# Antibody edits against a DjlA N-terminal domain protein

The target is a co-chaperone DjlA N-terminal domain-containing protein from Bacteroidales.

Target sequence: MLKRDFIMVQIEELGKVLAQLFDIRHDSNDGKSASLIDTLYTSLKIDKHQALTMDLETLRIKLDQGDHAGLQRMELIAKTMLEESFHNSIEARALLTKAKDILTYIQKSDQTFSLERVELIDFISNLLKD

Starting antibody Fv, numbered sequentially along each chain: VH: QVQLVQSGAEVKKPGSSVKVSCKASGGTLSSLFIHWVRQAPGQGLEYLGYILDAFDMTNYNEKFKGRVTITADKSTSTAYMELSSLRSEDTAVYYCARLGFSGYFSKQSYWGQGTMVTVSS VL: DVVMTQSPLSLPVTLGQPASISCRSSQSLEVLYGIYGLYWFQQRPGQSPRRLIYKASNRSSGVPDRFSGSGSGTDFTLKISRVEAEDVGVYYCMQVAHFPLTFGQGTKLEIK

Predicted structure:
């Protein structure tokens, strides 16, 4: 297995964890959410405090880690923060603000199509308006 | 509850233009994010483009580039689709829709009732 | 443009029997690892379309559990475990991974 193929498998597995978080929030008790969120941060080799406080270029460089998947990992972190905000009322606004900033940065940096990302940015913006 | 209400049917001559309206109601947590889709008689669905008014974003299917214009009026929560240089193959039912790509704020898609546009000489 | 190919285009089914509709795309529909921009819509006679399945496998609100979606990459399936009279209509897959959005040709489900 080539190094890049192995890294793409990692990102694929983390996407499945995010899909599981979606399912928990919509259809079931959220008792597993904290464990799944911790798995996402741990697997991306960044803690929540670093993710919340780093500027976006530094965050991209940290997540790029020589395999050029930095933007993909940033999107995973932004979605993790969005899901965490539904379970962490104390930090919810900080999480939403950072998630929006990350997604906006990706939108400006990535020329590829993502109507989901646009929809998420709009959704988060409306949540922040109260 | 009615969420997207479109303007009535239109009969047009080739070479003219049509402007279809789509009035949204009940979307308190979302900006006006409207997609336009058409369906020729007995045919499948075909995508025209979208508007997201919060970011002044529009995007058009290149098949219709230069002929389609999508706009919105925030004060009336109404989106518009204008198709110019009409041809007989533009005869179709035109739908506006909120498609709801994620599960965060849309439990379902919401579509207008459709607007029949007939282009004939 | 991404070409979406549905099979079959005509699907006569006996009431109470299962039905299966295939959708293939000319490109991968993966938008995030493990998440696919593949949607299923139902259009009953004389009505606007209604979203059945979002992101390949998630049922929309109000959709009976006899409907299920599966698949990955370029190959997706909608299944109805027991067809009921109200299921008559045309079923479309739609991809959201690439602009412009494109639909399959539609599958007309009819009761034998």
């Amino acid at each position: 297995m080539l190094k890049r193929d192995f890294i793409m498998v990692q990102i694929e597995e983390l996407g499945k964890v995010l899909a599981q978080l979606f399912d928990i929030r919509h259809d079931s008790n959220d008792g597993k959410s904290a464990s799944l969120i911790d798995t996402l941060y741990t697997s991306l080799k960044i803690d929540k405090h670093q993710a919340l406080t780093m500027d976006l270029e530094t965050l991209r460089i940290k997540l790029d880690q020589g395999d050029h998947a930095g933007l993909q990992r940033m999107e995973l972190i932004a979605k993790t923060m969005l899901e965490e905000s539904f379970h962490n009322s104390i930090e919810a606004r900080a999480l939403l603000t950072k998630a929006k900033d990350i997604l906006t940065y990706i939108q400006k940096s990535d020329q590829t199509f993502s109507l989901e990302r646009v929809e998420l940015i709009d959704f988060i913006s409306n949540l922040l308006k109260d | 509850q009615v969420q997207l209400v479109q303007s009535g049917a239109e009969v047009k001559k080739p070479g003219s233009s049509v402007k279809v309206s789509c009035k949204a109601s009940g979307g308190t947590l979302s900006s006006l994010f409207i997609h336009w889709v058409r369906q020729a008689p007995g045919q499948g669905l075909e995508y025209l483009g979208y508007i997201l008014d919060a970011f002044d974003m529009t995007n058009y299917n290149e098949k219709f580039k230069g002929r389609v214009t999508i706009t919105a009026d925030k004060s009336t929560s109404t989106a518009y689709m204008e198709l110019s240089s009409l041809r007989s193959e533009d005869t179709a039912v035109y739908y506006c829709a909120r498609l709801g790509f994620s599960g965060y704020f849309s439990k379902q898609s919401y579509w207008g009732q459709g607007t029949m546009v007939t282009v004939s000489s | 443009d991404v070409v979406m190919t549905q099979s079959p285009l005509s699907l006569p089914v006996t009431l109470g029997q299962p039905a299966s509709i295939s959708c293939r795309s000319s490109q991968s529909l993966e938008v995030l690892y493990g998440i696919y921009g593949l949607y299923w819509f139902q259009q009953r006679p004389g009505q606007s379309p209604r979203r059945l399945i979002y992101k390949a496998s998630n049922r929309s609100s109000g959709v009976p559990d006899r409907f299920s979606g599966s698949g990955s990459g370029t190959d997706f399936t909608l299944k109805i475990s027991r067809v009921e009279a109200e299921d008559v209509g045309v079923y479309y897959c739609m991809q959201v991974a690439h602009f412009p959005l494109t639909f399959g040709q539609g599958t007309k489900l009819e009761i034998k």

Every structure and binding outcome here is a computational estimate, and none has been measured.

## 1. Heavy-chain G100L

Can a candidate with G100L, in CDR-H3, be expected to out-bind the starting design, our first parent?

Result: No, the prediction is a tie. Leucine adds a hydrophobic side chain where glycine has none, but neither antibody can be placed reliably on the target, so there are no contacts to compare. The parent stays.

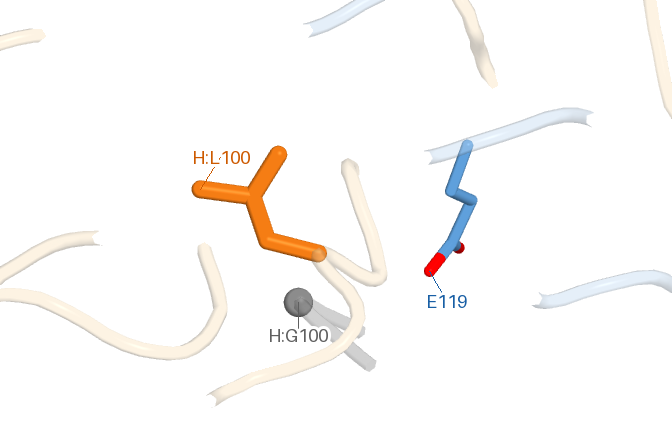
Heavy-chain G100L beside target E119, with the old residue in gray, the new in orange and the target in blue. These views use one predicted model apiece and draw its polar contacts as dashes; only those that persist from model to model count as bonds in the text.

## 2. Heavy-chain Y104F

Does Y104F, also in CDR-H3, represent an improvement in predicted binding?

Result: No, it is neither better nor worse. Phenylalanine, which lacks tyrosine's hydroxyl, rests against target F22, whereas the parent's placement is uncertain. Two aromatic rings make a reasonable pair, but a plausible contact need not bring a gain, and the edit is dropped.

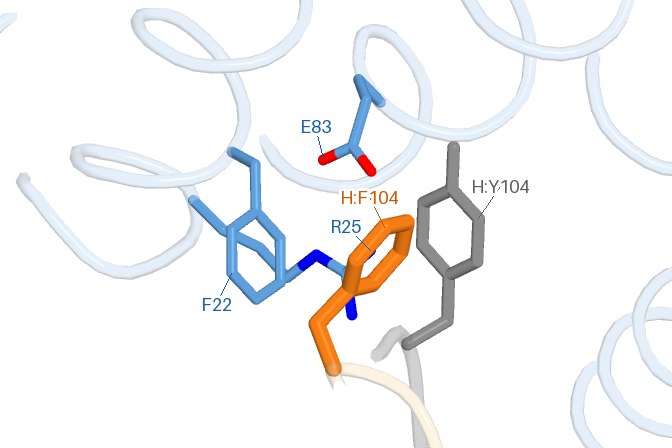
Heavy-chain Y104F with target F22, R25 and E83, the two designs superimposed.

## 3. Heavy-chain S102A

Does S102A, in the same loop, strengthen modelled binding?

Result: No, it stays about the same. The side chain remains small and loses its hydroxyl. Neither version has a dependable pose to interpret, and we keep serine.

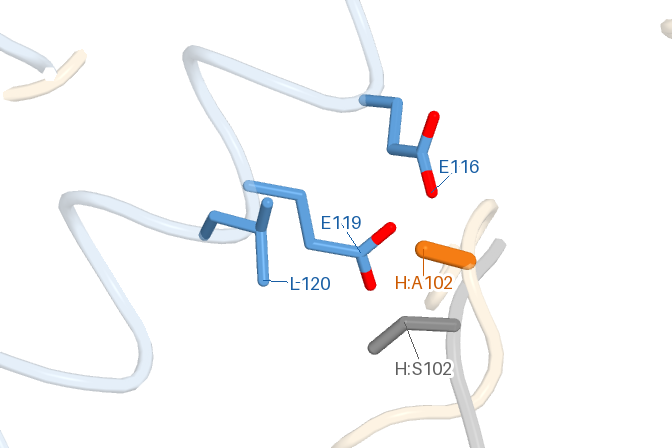
Heavy-chain S102A with target E116, E119 and L120.

## 4. Light-chain F99H

Suppose F99H is introduced into CDR-L3. What happens to predicted binding?

Result: Probably little change at all. Histidine lies against target F113, while the parent's contacts are unresolved. The more polar ring shows no advantage, so phenylalanine remains.

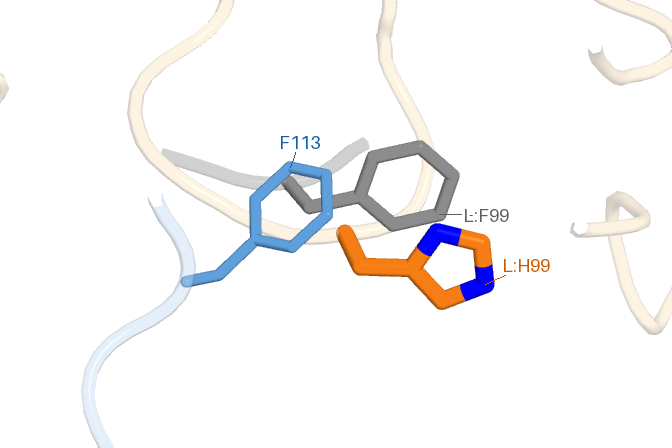
Light-chain F99H with target F113.

## 5. Heavy-chain Y104N

Can a candidate with Y104N in CDR-H3 out-bind the parent in the model?

Result: No, it ties. A small amide replaces the ring, and the antibody's placement stays uncertain. Since phenylalanine also ties, this parent seems fairly indifferent to the side chain here. Tyrosine is retained.

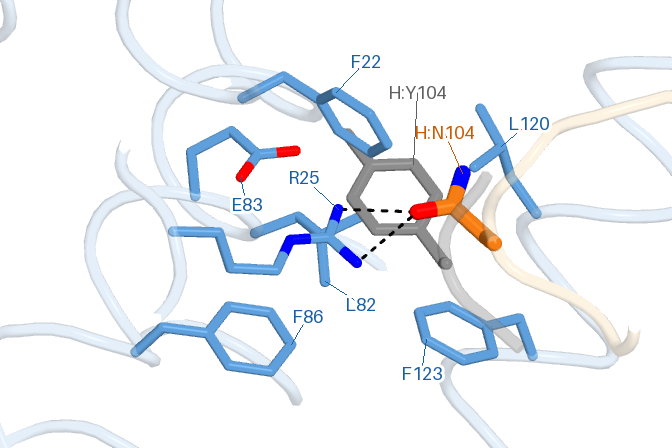
Heavy-chain Y104N with target residues including F22, R25, L82 and F123.

## 6. Heavy-chain S30T/F33W/F105P

Does S30T/F33W in CDR-H1, together with F105P in CDR-H3, amount to an improvement in computed binding?

Result: No, a regression. The edits add a methyl group, enlarge a ring and restrict the backbone. With no trustworthy pose before or after, we cannot say which does the harm. None is carried forward.

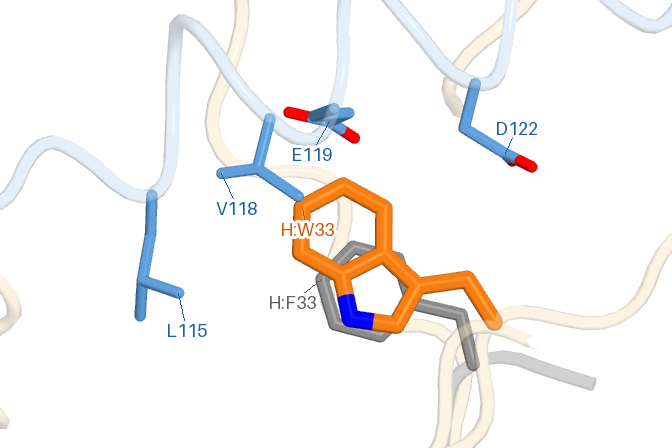
Heavy-chain F33W with target L115, V118, E119 and D122.

## 7. Heavy-chain F101R/G103H and light-chain F99Y

Does combining F101R/G103H in CDR-H3 with F99Y in CDR-L3 strengthen predicted binding?

Result: No, it gets weaker. A positive charge replaces a ring, a glycine gains a side chain, and another ring gains a hydroxyl. Neither antibody settles convincingly on the target, so contacts do not explain the loss. The parent stands.

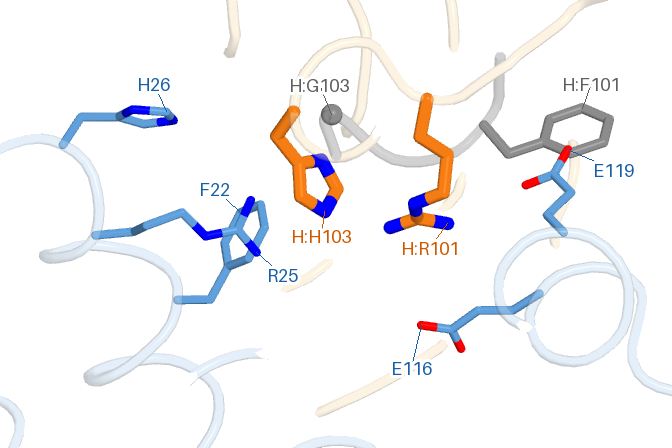
Heavy-chain F101R/G103H with target F22, R25, H26, E116 and E119, the designs superimposed.

## 8. Heavy-chain F105S

Suppose we put F105S into CDR-H3. How is binding expected to respond?

Result: It likely improves. Unlike the parent, this candidate has a well-defined pose, in which heavy-chain S105 hydrogen-bonds to target E119 and sits against target F123. A small hydroxyl-bearing side chain plausibly suits the nearby carboxylate, offering a bond that neither phenylalanine nor proline can supply. This candidate becomes the parent.

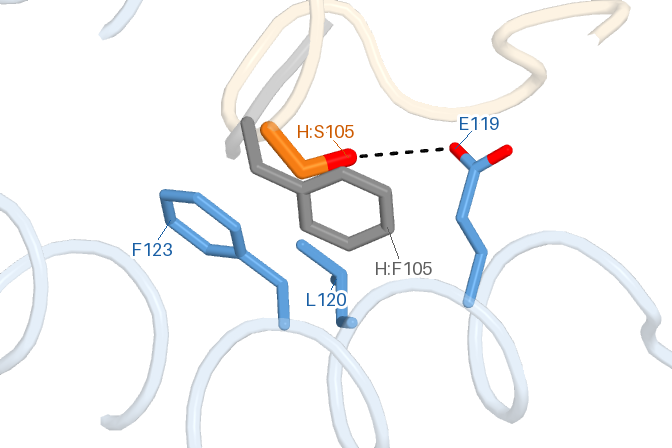
Heavy-chain F105S with target E119, L120 and F123, the designs superimposed.

## 9. Light-chain Y33P

Can a candidate with Y33P in CDR-L1 be expected to out-bind the new parent?

Result: No, it falls far short. In the parent, light-chain Y33 hydrogen-bonds to target R4 and packs against target R4, I7 and Q72. With proline, the pose is no longer reliable. Losing the aromatic ring and hydroxyl may be responsible, as may proline's constraint on the loop. Tyrosine stays.

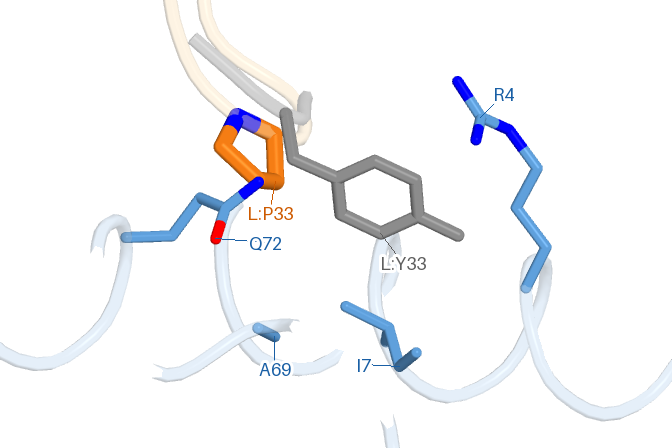
Light-chain Y33P with target R4, I7, A69 and Q72, the designs superimposed.

## 10. Heavy-chain S102D

Is S102D, in CDR-H3, an improvement in modelled binding?

Result: No, a large regression. The parent's serine nestles against target E116 and L120, and its backbone hydrogen-bonds to target E119. The candidate has no settled pose. Aspartate would put a negative charge beside two glutamates, so repulsion is a likely cause. The edit is discarded.

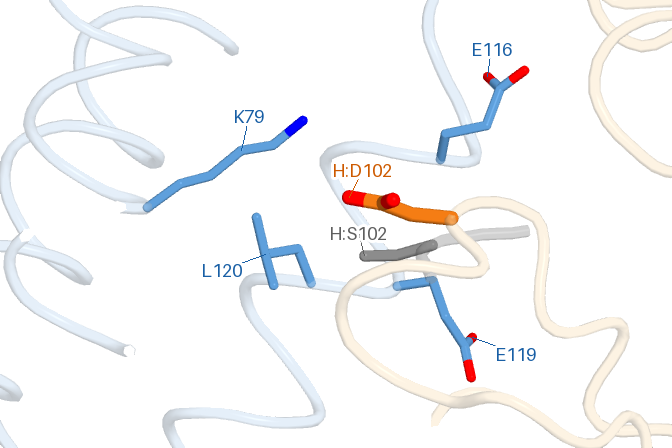
Heavy-chain S102D with target K79, E116, E119 and L120.

## 11. Heavy-chain S102L

Does S102L, at that same position, strengthen predicted binding?

Result: No, it weakens, though less than with aspartate. Serine's contacts with target E116, E119 and L120 again give way to an uncertain pose. Leucine is uncharged, which suggests that bulk is also a problem. Alanine's tie fits that reading, although it comes from a different parent. We keep serine.

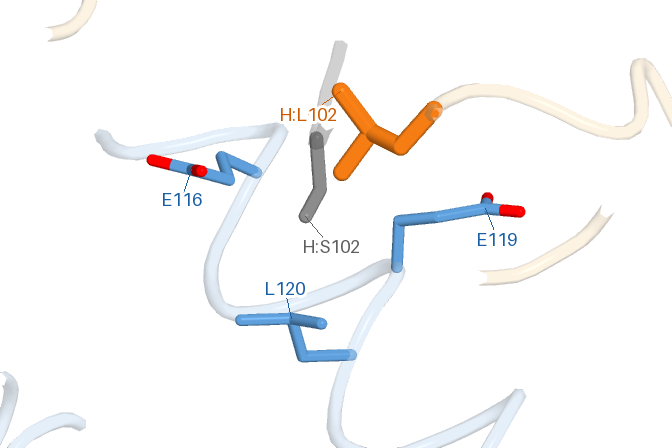
Heavy-chain S102L with target E116, E119 and L120.

## 12. Heavy-chain F55I

Suppose CDR-H2 receives F55I. What happens to computed binding?

Result: It improves greatly. Phenylalanine touches target I121, while isoleucine reaches both I121 and T104, and the pose shifts. Heavy-chain F33 now meets target L115, heavy-chain L52 meets target I121, and heavy-chain Y50 moves from target L115 to V118.

There are losses too: heavy-chain G100 gives up its backbone hydrogen bond to target E119, and heavy-chain S102 leaves target L120. The smaller, branched side chain may let the antibody seat better against the helices, outweighing those losses. This candidate is now the parent.

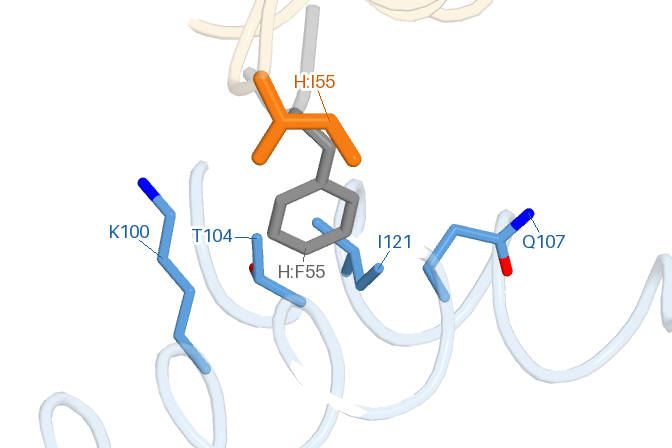
Heavy-chain F55I with target K100, T104, Q107 and I121, the designs superimposed.

## 13. Heavy-chain N59F

Can a candidate with N59F in CDR-H2 out-bind this parent in the model?

Result: No, it falls short. Asparagine only grazes target F113, and phenylalanine finds no lasting contact. Heavy-chain H35 and Y50 pick up target L115, but heavy-chain F33 loses it, and Y50 leaves target V118. Heavy-chain Y104 trades packing against target L82 for a backbone hydrogen bond to target R25. The added ring seems to rearrange the interface without contributing to it, and asparagine stays.

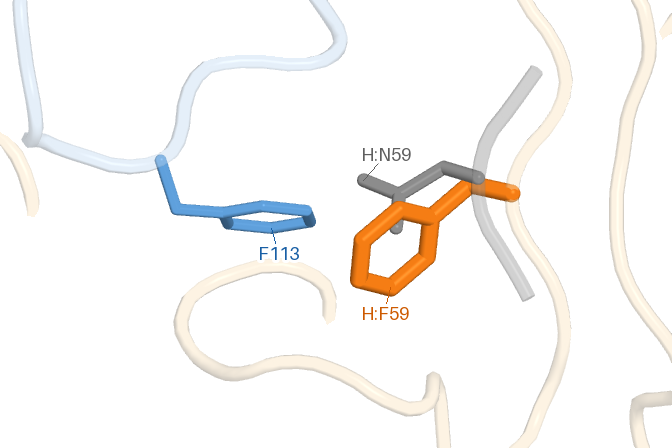
Heavy-chain N59F with target F113.

## 14. Heavy-chain T28Q

Does T28Q, in CDR-H1, represent an improvement in predicted binding?

Result: No, it is about even with the parent. Threonine just brushes target K129, and the longer glutamine makes no consistent contact. The position is probably too peripheral for this edit to matter. The parent is unchanged.

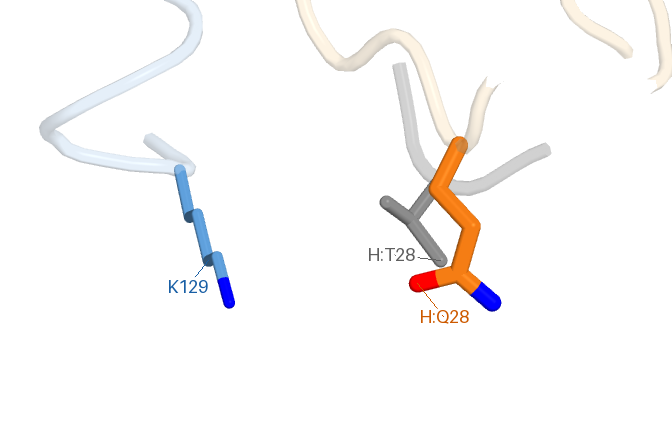
Heavy-chain T28Q with target K129.

## 15. Heavy-chain F33L/M57E and light-chain L32F

Do F33L in CDR-H1, M57E in CDR-H2 and L32F in CDR-L1 together strengthen modelled binding?

Result: Yes, they strengthen it. Heavy-chain L33 keeps phenylalanine's contacts with target V118, E119 and D122, loses L115 and adds a backbone hydrogen bond to D122. Where heavy-chain M57 lies against target Q107 and V118, glutamate touches only Q107 but also hydrogen-bonds to it. Light-chain L32 has no stable partner, whereas the larger phenylalanine reaches target I11 and G15, where glycine may leave room for a ring.

Elsewhere, heavy-chain Y50 gains target F113 and light-chain Y33 gains target I11. Target E119 recovers its bond to the heavy-chain G100 backbone and loses one to heavy-chain S102. The new bonds and packing could both help, but no single edit can take the credit. All three are kept.

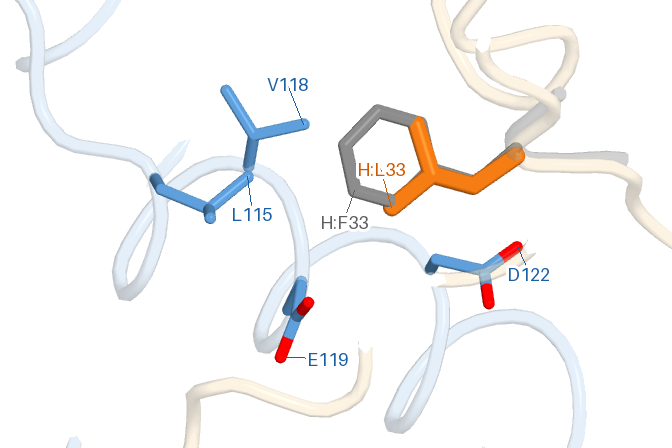
Heavy-chain F33L with target L115, V118, E119 and D122.

## What this target wants from a binder

Candidate 15 ranks best, with predicted binding far better than the starting design's. It carries heavy-chain F33L/F55I/M57E/F105S and light-chain L32F.

Its sequence: VH: QVQLVQSGAEVKKPGSSVKVSCKASGGTLSSLLIHWVRQAPGQGLEYLGYILDAIDETNYNEKFKGRVTITADKSTSTAYMELSSLRSEDTAVYYCARLGFSGYSSKQSYWGQGTMVTVSS VL: DVVMTQSPLSLPVTLGQPASISCRSSQSLEVFYGIYGLYWFQQRPGQSPRRLIYKASNRSSGVPDRFSGSGSGTDFTLKISRVEAEDVGVYYCMQVAHFPLTFGQGTKLEIK

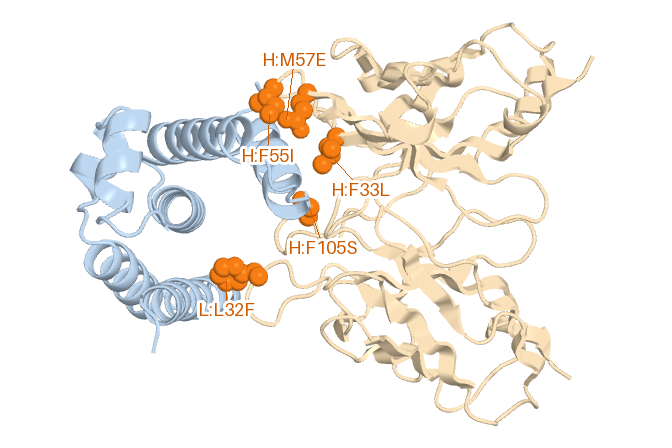
The whole final complex, with the target pale blue, the antibody pale orange and side chains that differ from the start as orange spheres.

The predictions favor hydrophobic packing on a mostly helical surface. Heavy-chain L33, Y50, L52 and I55 together cover target V118 and I121, with isoleucine much preferred to phenylalanine at position 55. Heavy-chain F101 and light-chain V96, F99 and L101 cover target L115 and F113 between them. Aromatic rings extend the interface: heavy-chain Y104 meets target F22, while light-chain F32 and Y33 lie along target M8, I11, E12 and G15.

They also favor partners for the target's polar groups. Target D122 takes a salt bridge from heavy-chain R98 and a hydrogen bond from heavy-chain S31, and target E119 bonds to the backbone of heavy-chain G100 and F101. Heavy-chain S30 and E57 bond to target N126 and Q107, respectively. Serine is favored at heavy-chain 105 and a small residue at 102, although neither is among the final design's main contacts.

The predictions argue against negative charge or bulk at heavy-chain 102, proline at light-chain 33 and phenylalanine at heavy-chain 59.